Side-chain requirements of a nanobody designed against a PepSY domain-containing protein

A binder for this site has to cover nonpolar side chains on helices and strands while also accommodating charged neighbours and the backbone hydrogen-bonding groups of a strand. The target is a PepSY domain-containing protein from unclassified Chloroflexota, and the binder is a 125-residue nanobody (VHH). Every structure and binding outcome here comes from computation rather than measurement.

Target sequence: MNRDEAIACLHQYLDDLEAVGYTALTRRVGEDQAFEMRSEIGMVYQLEVSILWDGKPGGAIRIIGSIDDGGLSAFLPLTDSRLVEPC

Starting nanobody: EVQLLESGGGLVQPGGSLRLSCAASGRTSSINAMGWFRQAPGKGREFVATIRWSSGITYYGDSVKGRFTISRDNSKNTAYLQMNSLRAEDTAVYYCAAITGEPRFPLWDEYYDYWGQGTQVTVSS

The two are predicted to dock like this:
């Protein structure tokens, strides 16, 4: 897997989600979404994102993302997370 | 303002193909992304595919990846969704949608500013 491109894609996606803001994210807690992204040059990535309470409902929200290219990395995807505190 | 005109829906047998089109008019220079969502009877709206207008980066929902391809023709301000290997589960009203202005999260329908009227796709033997 092209690790540098994959990390950049994952980080951009998590940043975009974090920027959505706490109130909008509360409406999506419990959602898992899987999707495919294809870069301009044709690299294909599989992304999964989960939005969870980081503890009790009404507290902080944790966004967990993973990315892989469908090969061996699908068993050990790159992962990262964001923590979104209540306003 | 942006107006989206959809075409290409219809009735097709399982395993068949259809091509949807979405032509944008109005302030088309503000378009950041264009894509499709779909809604089957009794279900919520589901993300299908989106293309970022400047970069050409594409996103596909897990249920359609490998079967659907989104593309664009910038000179016509038109996006296309090529739907191959269609299944009964693909039966839905397909809605073209656009994100304008600032880049926003493309997989959630609440960030699409403009919507077409929808076109019916029916996959039935």
């Amino acid at each position: 897997m092209n690790r540098d491109e994959a990390i950049a894609c994952l980080h951009q996606y998590l940043d975009d989600l974090e920027a959505v803001g706490y109130t909008a994210l509360t409406r999506r807690v419990g959602e898992d979404q899987a999707f495919e992204m294809r870069s301009e040059i044709g690299m294909v990535y599989q992304l999964e994102v989960s939005i969870l309470w980081d503890g009790k409902p009404g507290g902080a929200i944790r966004i967990i993302g993973s990315i892989d290219d469908g090969g061996l990395s699908a068993f050990l995807p790159l992962t990262d997370s964001r923590l979104v505190e209540p306003c | 303002e942006v107006q989206l005109l959809e075409s290409g829906g219809g009735l097709v047998q399982p395993g068949g193909s259809l091509r949807l089109s979405c032509a944008a008019s109005g302030r088309t220079s503000s378009i950041n992304a264009m894509g499709w969502f779909r809604q089957a009877p009794g279900k919520g709206r589901e993300f299908v595919a989106t293309i970022r207008w400047s970069s050409g980066i594409t996103y596909y929902g897990d249920s359609v990846k490998g079967r659907f391809t989104i593309s664009r023709d910038n000179s016509k301000n038109t996006a296309y969704l090529q739907m191959n290997s269609l299944r009964a589960e693909d039966t839905a009203v397909y809605y073209c949608a656009a994100i304008t202005g600032e880049p926003r999260f493309p997989l959630w329908d609440e960030y699409y500013d403009y919507w077409g009227q929808g076109t019916q796709v029916t996959v039935s033997s």

Numbering is sequential along each chain and follows no antibody scheme. In the starting model, binder T58 and Y60 form backbone hydrogen bonds with target R38 and E36, respectively. The binder's CDR3 loop lies against the target's helices and adjoining strands, with salt bridges to target R27 and R28. Each mutation is made in the nanobody and compared with the parent, meaning the best design up to that point.

The L107K mutant puts lysine in place of a CDR3 leucine that rests against target Q33 and F35. According to the prediction, it binds far worse than the parent, which is kept. The model finds no reliable placement for the mutant. A likely reason is the cost of stripping water from a charged amine beside the ring of target F35.

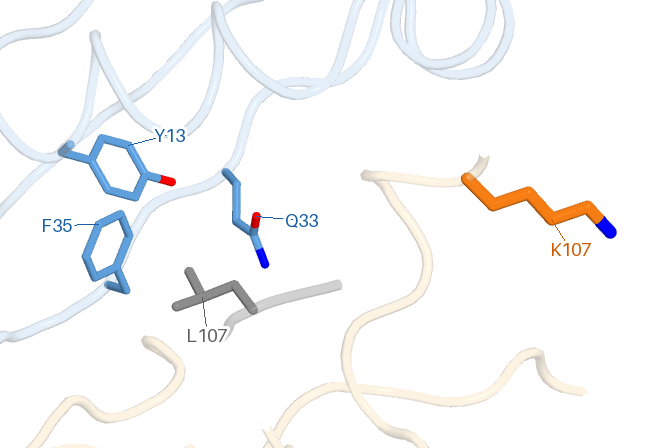
L107K overlaid on the parent's pose, with the old side chain in gray, the new one in orange and target Y13, Q33 and F35 in blue. The close-ups each come from a single predicted structure, whose polar contacts are dashed; only those that persist from model to model count as bonds in the text.

F105N replaces a CDR3 phenylalanine that lies against Y13 and L17 on a target helix. The computed outcome, relative to the parent, is a large loss, and the mutation is dropped. No dependable binding geometry emerges. Asparagine is small and polar, and probably cannot cover this hydrophobic patch.

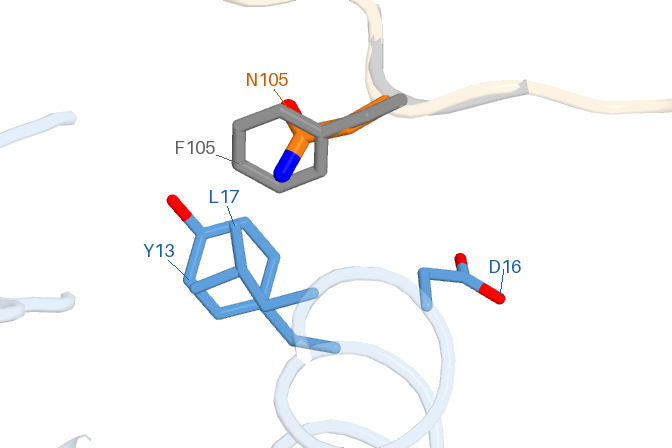
F105N overlaid on the parent's pose, near target Y13, D16 and L17.

Y59L changes a CDR2 tyrosine that covers F35 and M37 on a target strand. In this mutant, modelled binding is weaker than in the parent, so tyrosine stays. Leucine still touches both residues and also reaches target Y13, but the salt bridge between binder D109 and target R28 is lost. A flat aromatic ring may fit this strand surface better than a branched aliphatic group.

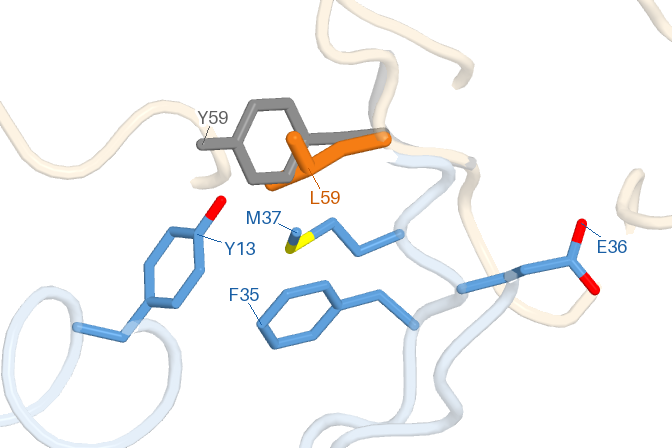
Y59L beside target Y13, F35, E36 and M37.

F105Y adds a hydroxyl to the CDR3 ring that contacts target Y13 and L17. This change is predicted to leave binding about the same, and the parent stands. Tyrosine keeps that packing and forms hydrogen bonds with target Y13 and Q33, while binder S55 comes against target E40. The new hydrogen bonds may only repay the cost of taking the hydroxyl out of water.

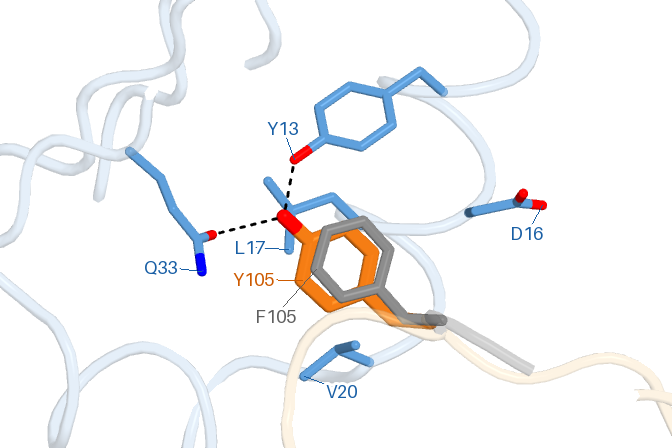
F105Y with target Y13, D16, L17, V20 and Q33.

W108N alters the CDR3 tryptophan that sits among target L17, V20, L25, R28 and I51. The mutation leaves the binder's predicted hold far looser and is not retained. The mutant cannot be positioned with confidence. The broad indole ring spans helix and strand residues in the parent, and a short amide probably leaves much of that mostly nonpolar space empty.

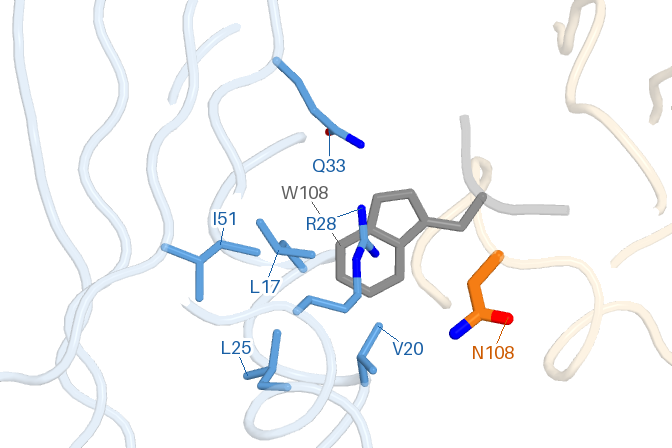
W108N among target L17, V20, L25, R28, Q33 and I51.

W108D substitutes aspartate for the same tryptophan, in its pocket of aliphatic target residues bordered by R28. All told, the mutant is expected to bind far more weakly, and the parent is kept. Its placement is again uncertain. Aspartate could in principle pair with target R28, but any such attraction appears too small to offset losing the ring and bringing a charge into nonpolar surroundings.

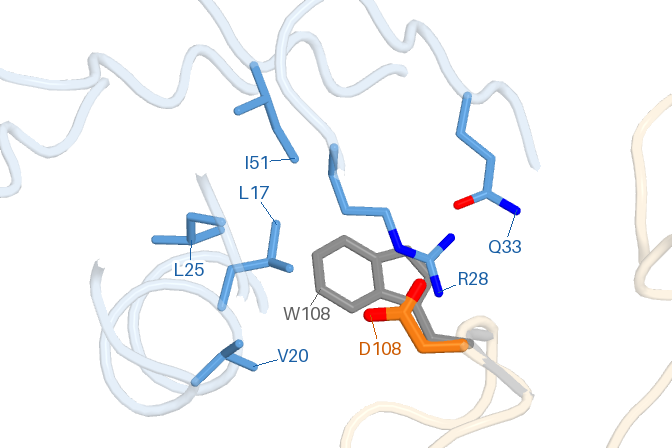
W108D overlaid on the parent's pose, among target L17, V20, L25, R28, Q33 and I51.

Y59V puts valine where the CDR2 tyrosine meets target F35 and M37. The prediction has this mutant binding worse than the parent, and it is set aside. Valine touches target F35 but no longer M37. Binder D62 gains a backbone hydrogen bond with target A34, and binder P106 meets target Y13, yet these apparently do not make up for the reduced coverage of the strand.

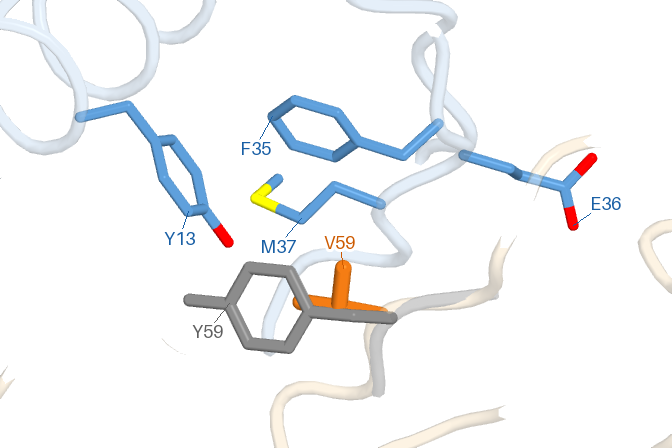
Y59V beside target Y13, F35, E36 and M37.

Y111F removes the hydroxyl from a CDR3 tyrosine that leans on target V20. Against the parent, the predicted outcome is a gain, and this mutant becomes the new parent. Phenylalanine touches the same valine, so the contacts do not explain the difference. One possibility is that a wholly nonpolar ring is easier to bury there.

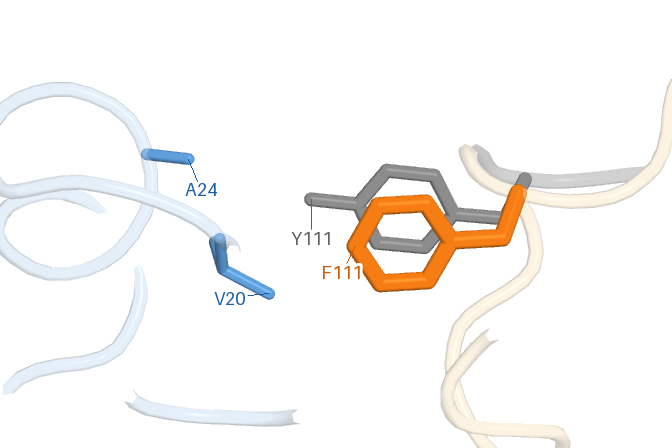
Y111F next to target V20 and A24.

Y59R, made in the parent that now carries F111, introduces arginine in place of the tyrosine over target F35 and M37. In this mutant, the computed association is far weaker, and the parent remains. The model yields no trustworthy arrangement of the complex. Arginine has ample length, but its charged end is probably a poor partner for phenylalanine and methionine.

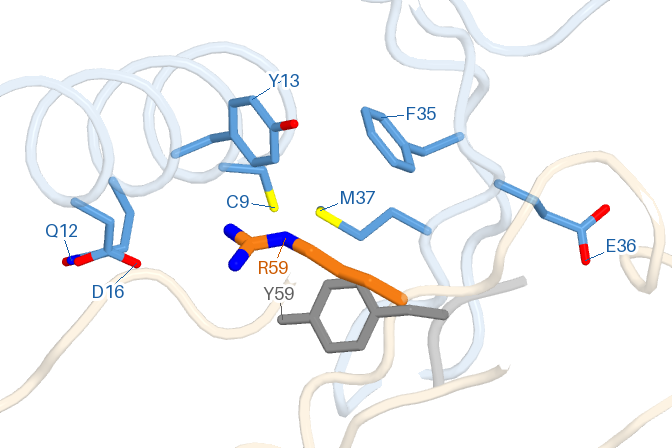
Y59R with target C9, Q12, Y13, D16, F35, E36 and M37.

L107F places an aromatic ring where the CDR3 leucine contacts target Q33 and F35. This substitution worsens predicted binding and is not carried forward. Phenylalanine keeps the contact with target F35 but loses Q33. Binder F47 now touches target F35 while binder Y59 ceases to, and binder D62 gains a backbone hydrogen bond with target A34. The larger ring seems to rearrange packing that suited leucine.

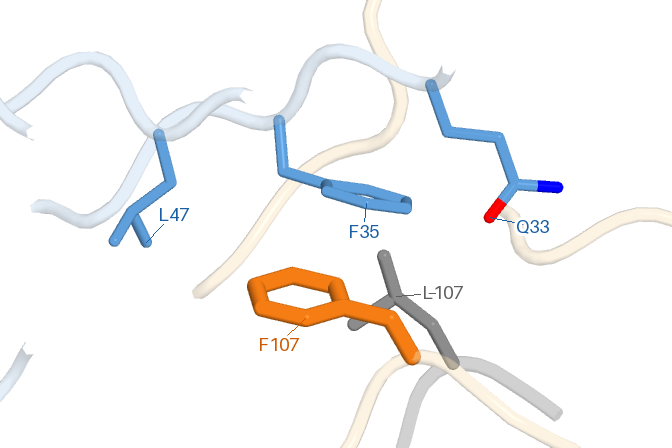
L107F near target Q33, F35 and L47.

R52L replaces a CDR2 arginine that only grazes target D16. The mutation leaves the modelled hold about as it was, so the parent keeps arginine. Leucine makes no consistent contact with the target, although binder S55 gains one with target E40. Position 52 appears to contribute little in this parent.

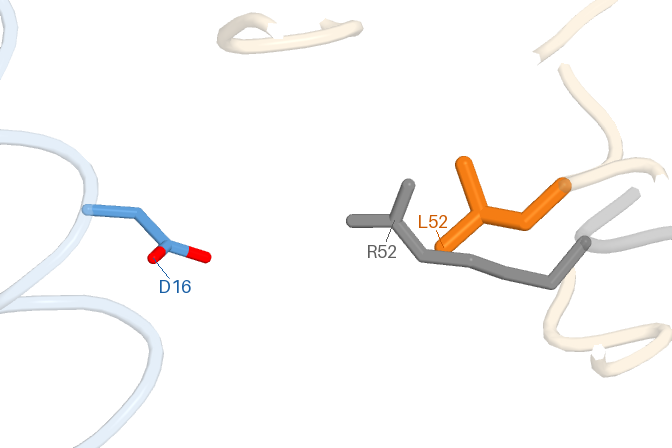
R52L and target D16.

F105L exchanges the CDR3 phenylalanine, which in this parent touches target Y13, L17 and F35, for leucine. Overall, the mutant is predicted to bind more strongly, and it becomes the parent, carrying both F111 and L105. Leucine lies along target Y13, D16, L17 and V20. Binder S55, K65 and R104 gain packing with target E40, Q46 and D16, respectively, while binder W108 loses a hydrogen bond to target Q33. The branched side chain may follow the helix surface more closely than a ring while keeping the position hydrophobic.

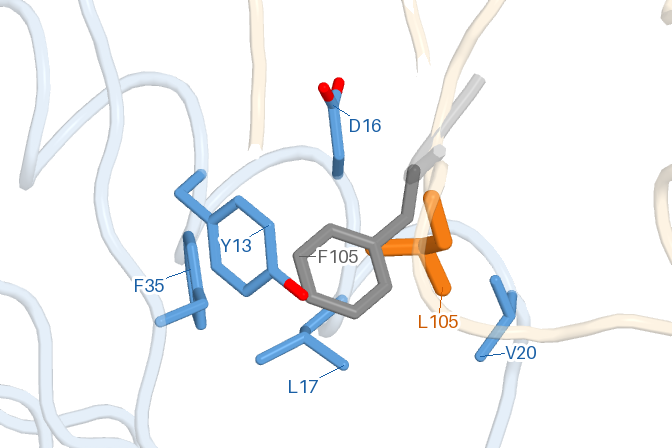
F105L with target Y13, D16, L17, V20 and F35.

R104W changes the neighbouring CDR3 arginine, which rests on target D16, to tryptophan. According to the prediction, the mutant binds better than the parent, and it takes over that role. Tryptophan itself only brushes target D16. However, binder R52 now forms a salt bridge with that aspartate, and binder P103 settles against target A19 and V20. The benefit may therefore be indirect, with the loop adjusting and the removal of one arginine leaving the aspartate available to another.

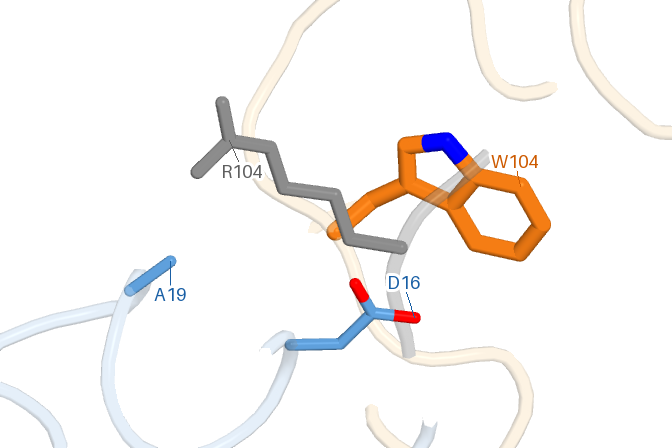
R104W near target D16 and A19.

L107V shortens the CDR3 leucine that contacts target Q33 and F35. The computed result, with the parent as the point of comparison, is a loss, and leucine is retained. Valine reaches only target F35, while binder W108 gains packing against target Q33. Both valine and phenylalanine give up the contact with that glutamine, which suggests that position 107 depends on shape as well as hydrophobicity.

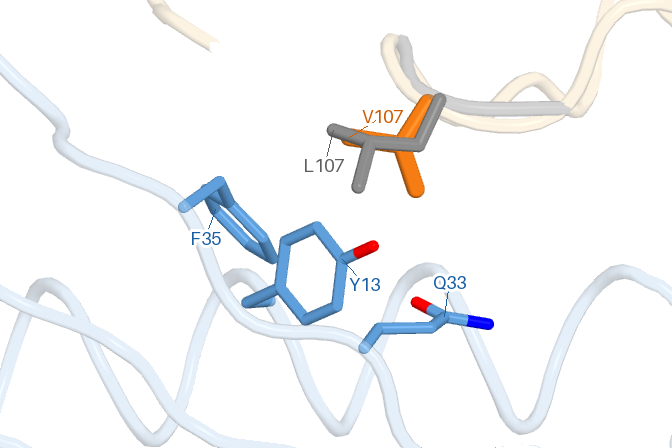
L107V beside target Y13, Q33 and F35.

L105F restores the original phenylalanine in place of the leucine lying along target Y13, D16, L17 and V20. In this mutant, predicted binding is weaker than in the parent, so leucine stays. The ring misses target V20. Binder P103, P106 and L107 also lose their respective contacts with target A19, Y13 and Q33. This agrees with the earlier exchange in the other direction and suggests that leucine helps the surrounding loop to seat.

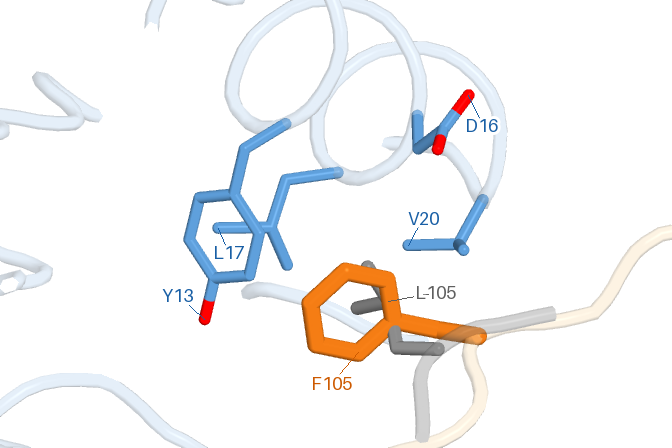
L105F with target Y13, D16, L17 and V20.

P106Y replaces a CDR3 proline that sits against target Y13. This change sharply worsens modelled binding and is discarded. Tyrosine loses that packing and makes only a glancing contact with target D16. Proline restricts the backbone and offers a compact nonpolar face to an aromatic partner, and the loss of either property could account for the result.

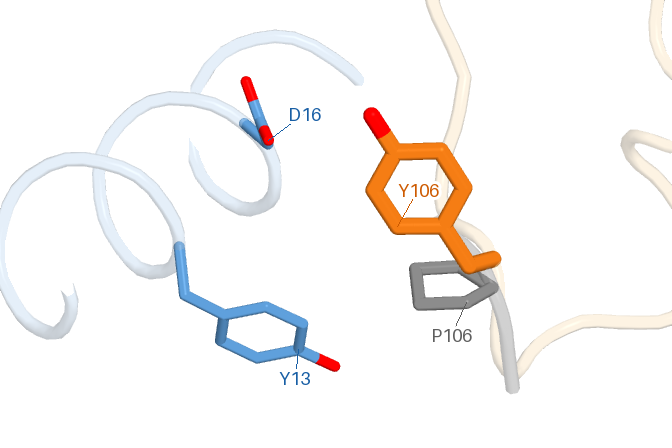
P106Y near target Y13 and D16.

L107K is now made in the parent carrying W104, L105 and F111, where the leucine still touches target Q33 and F35. It leaves the expected hold far looser, and the parent is unchanged. This time lysine is modelled against target F35, with a hydrogen bond to the backbone of target A34, while binder E110 loses its salt bridge to target R27. The hydrogen bond probably does not repay the partial burial of a charge.

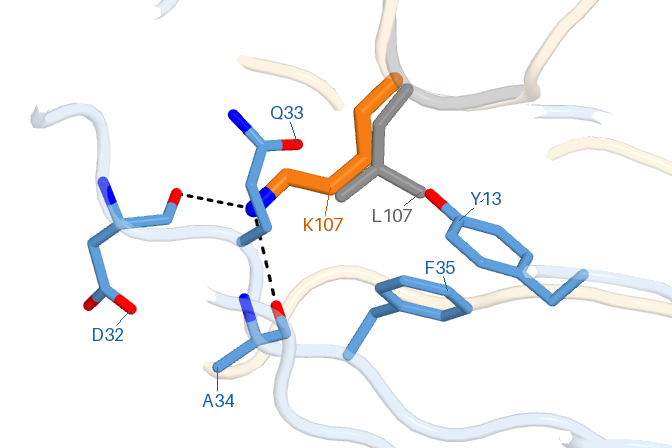
L107K with target Y13, D32, Q33, A34 and F35.

Y59V is likewise repeated in this parent, whose CDR2 tyrosine covers target F35 and M37. All told, the mutant is computed to bind far more weakly and is not kept. Valine touches both residues here, and binder P103 gains contact with target D16. However, P103 leaves target A19, and the salt bridge from binder R52 to target D16 disappears. The penalty is larger than before, perhaps because the tyrosine now also supports these neighbouring interactions.

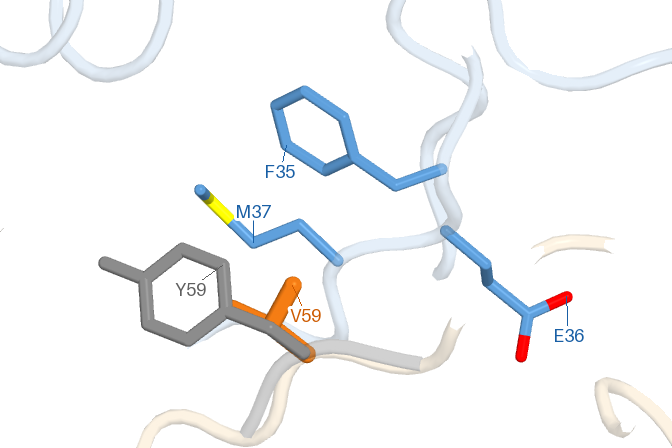
Y59V beside target F35, E36 and M37.

Y59D puts aspartate in place of the same tyrosine over target F35 and M37. By the prediction, the mutant binds far worse than the parent, which stands. Aspartate has no persistent target contact, and the nanobody shifts position. Binder W104 moves onto target F35 and M37, and binder P106 onto target L17. Binder I57 leaves target M37 and S39, and binder R52 loses its salt bridge with target D16. A short carboxylate is probably unable to hold CDR2 against this nonpolar surface.

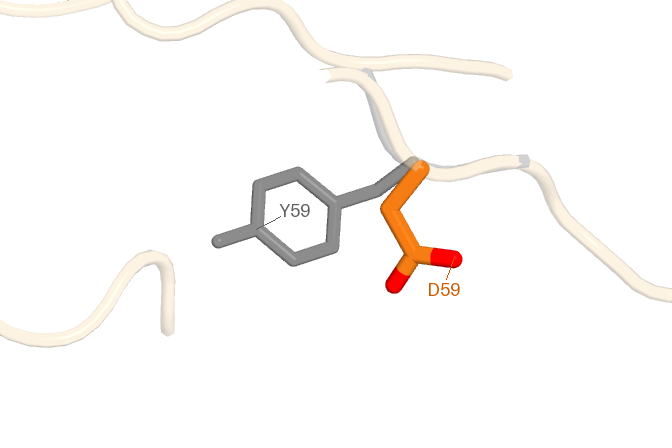
Y59D with the parent overlaid on the mutant's pose and no target residue near enough to be drawn.

The best design overall combines Y111F, F105L and R104W. It is predicted to bind far better than the starting nanobody, and its interface is modelled with confidence.

Final nanobody: EVQLLESGGGLVQPGGSLRLSCAASGRTSSINAMGWFRQAPGKGREFVATIRWSSGITYYGDSVKGRFTISRDNSKNTAYLQMNSLRAEDTAVYYCAAITGEPWLPLWDEFYDYWGQGTQVTVSS

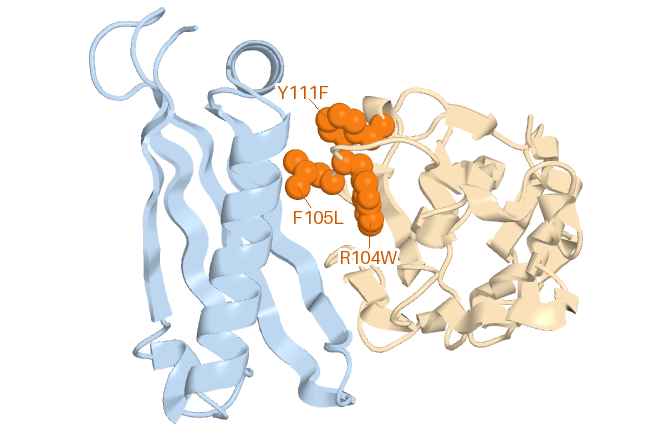
The whole final complex, with the target in pale blue, the binder in pale orange and the side chains changed by R104W, F105L and Y111F as orange spheres.

For this target, the predictions favor a closely fitted hydrophobic core built from binder positions 59 and 105 to 108. Tyrosine is preferred at 59, over target F35 and M37, ahead of every aliphatic or charged replacement tried. Position 105 accepts an aromatic ring but does best with leucine along the target helix. Position 106 favors proline against target Y13, position 107 favors leucine over both smaller and larger side chains, and position 108 favors the bulk of tryptophan between helices and strand. Beside this core, phenylalanine is preferred to tyrosine at 111, and tryptophan to arginine at 104, the latter probably through its effect on neighbours.

The favored design surrounds that core with polar contacts. Binder T58 and Y60 pair with the target strand through their backbones, binder D109 and E110 meet the target's R27 and R28 patch, and binder R52 pairs with target D16, although no mutant isolates the value of these bonds. The predictions argue against charged side chains at binder positions 59, 107 and 108, small polar ones at 105 and 108, and tyrosine in place of the proline at 106. They also give little reason to add a hydrogen bond at the expense of well-matched nonpolar packing.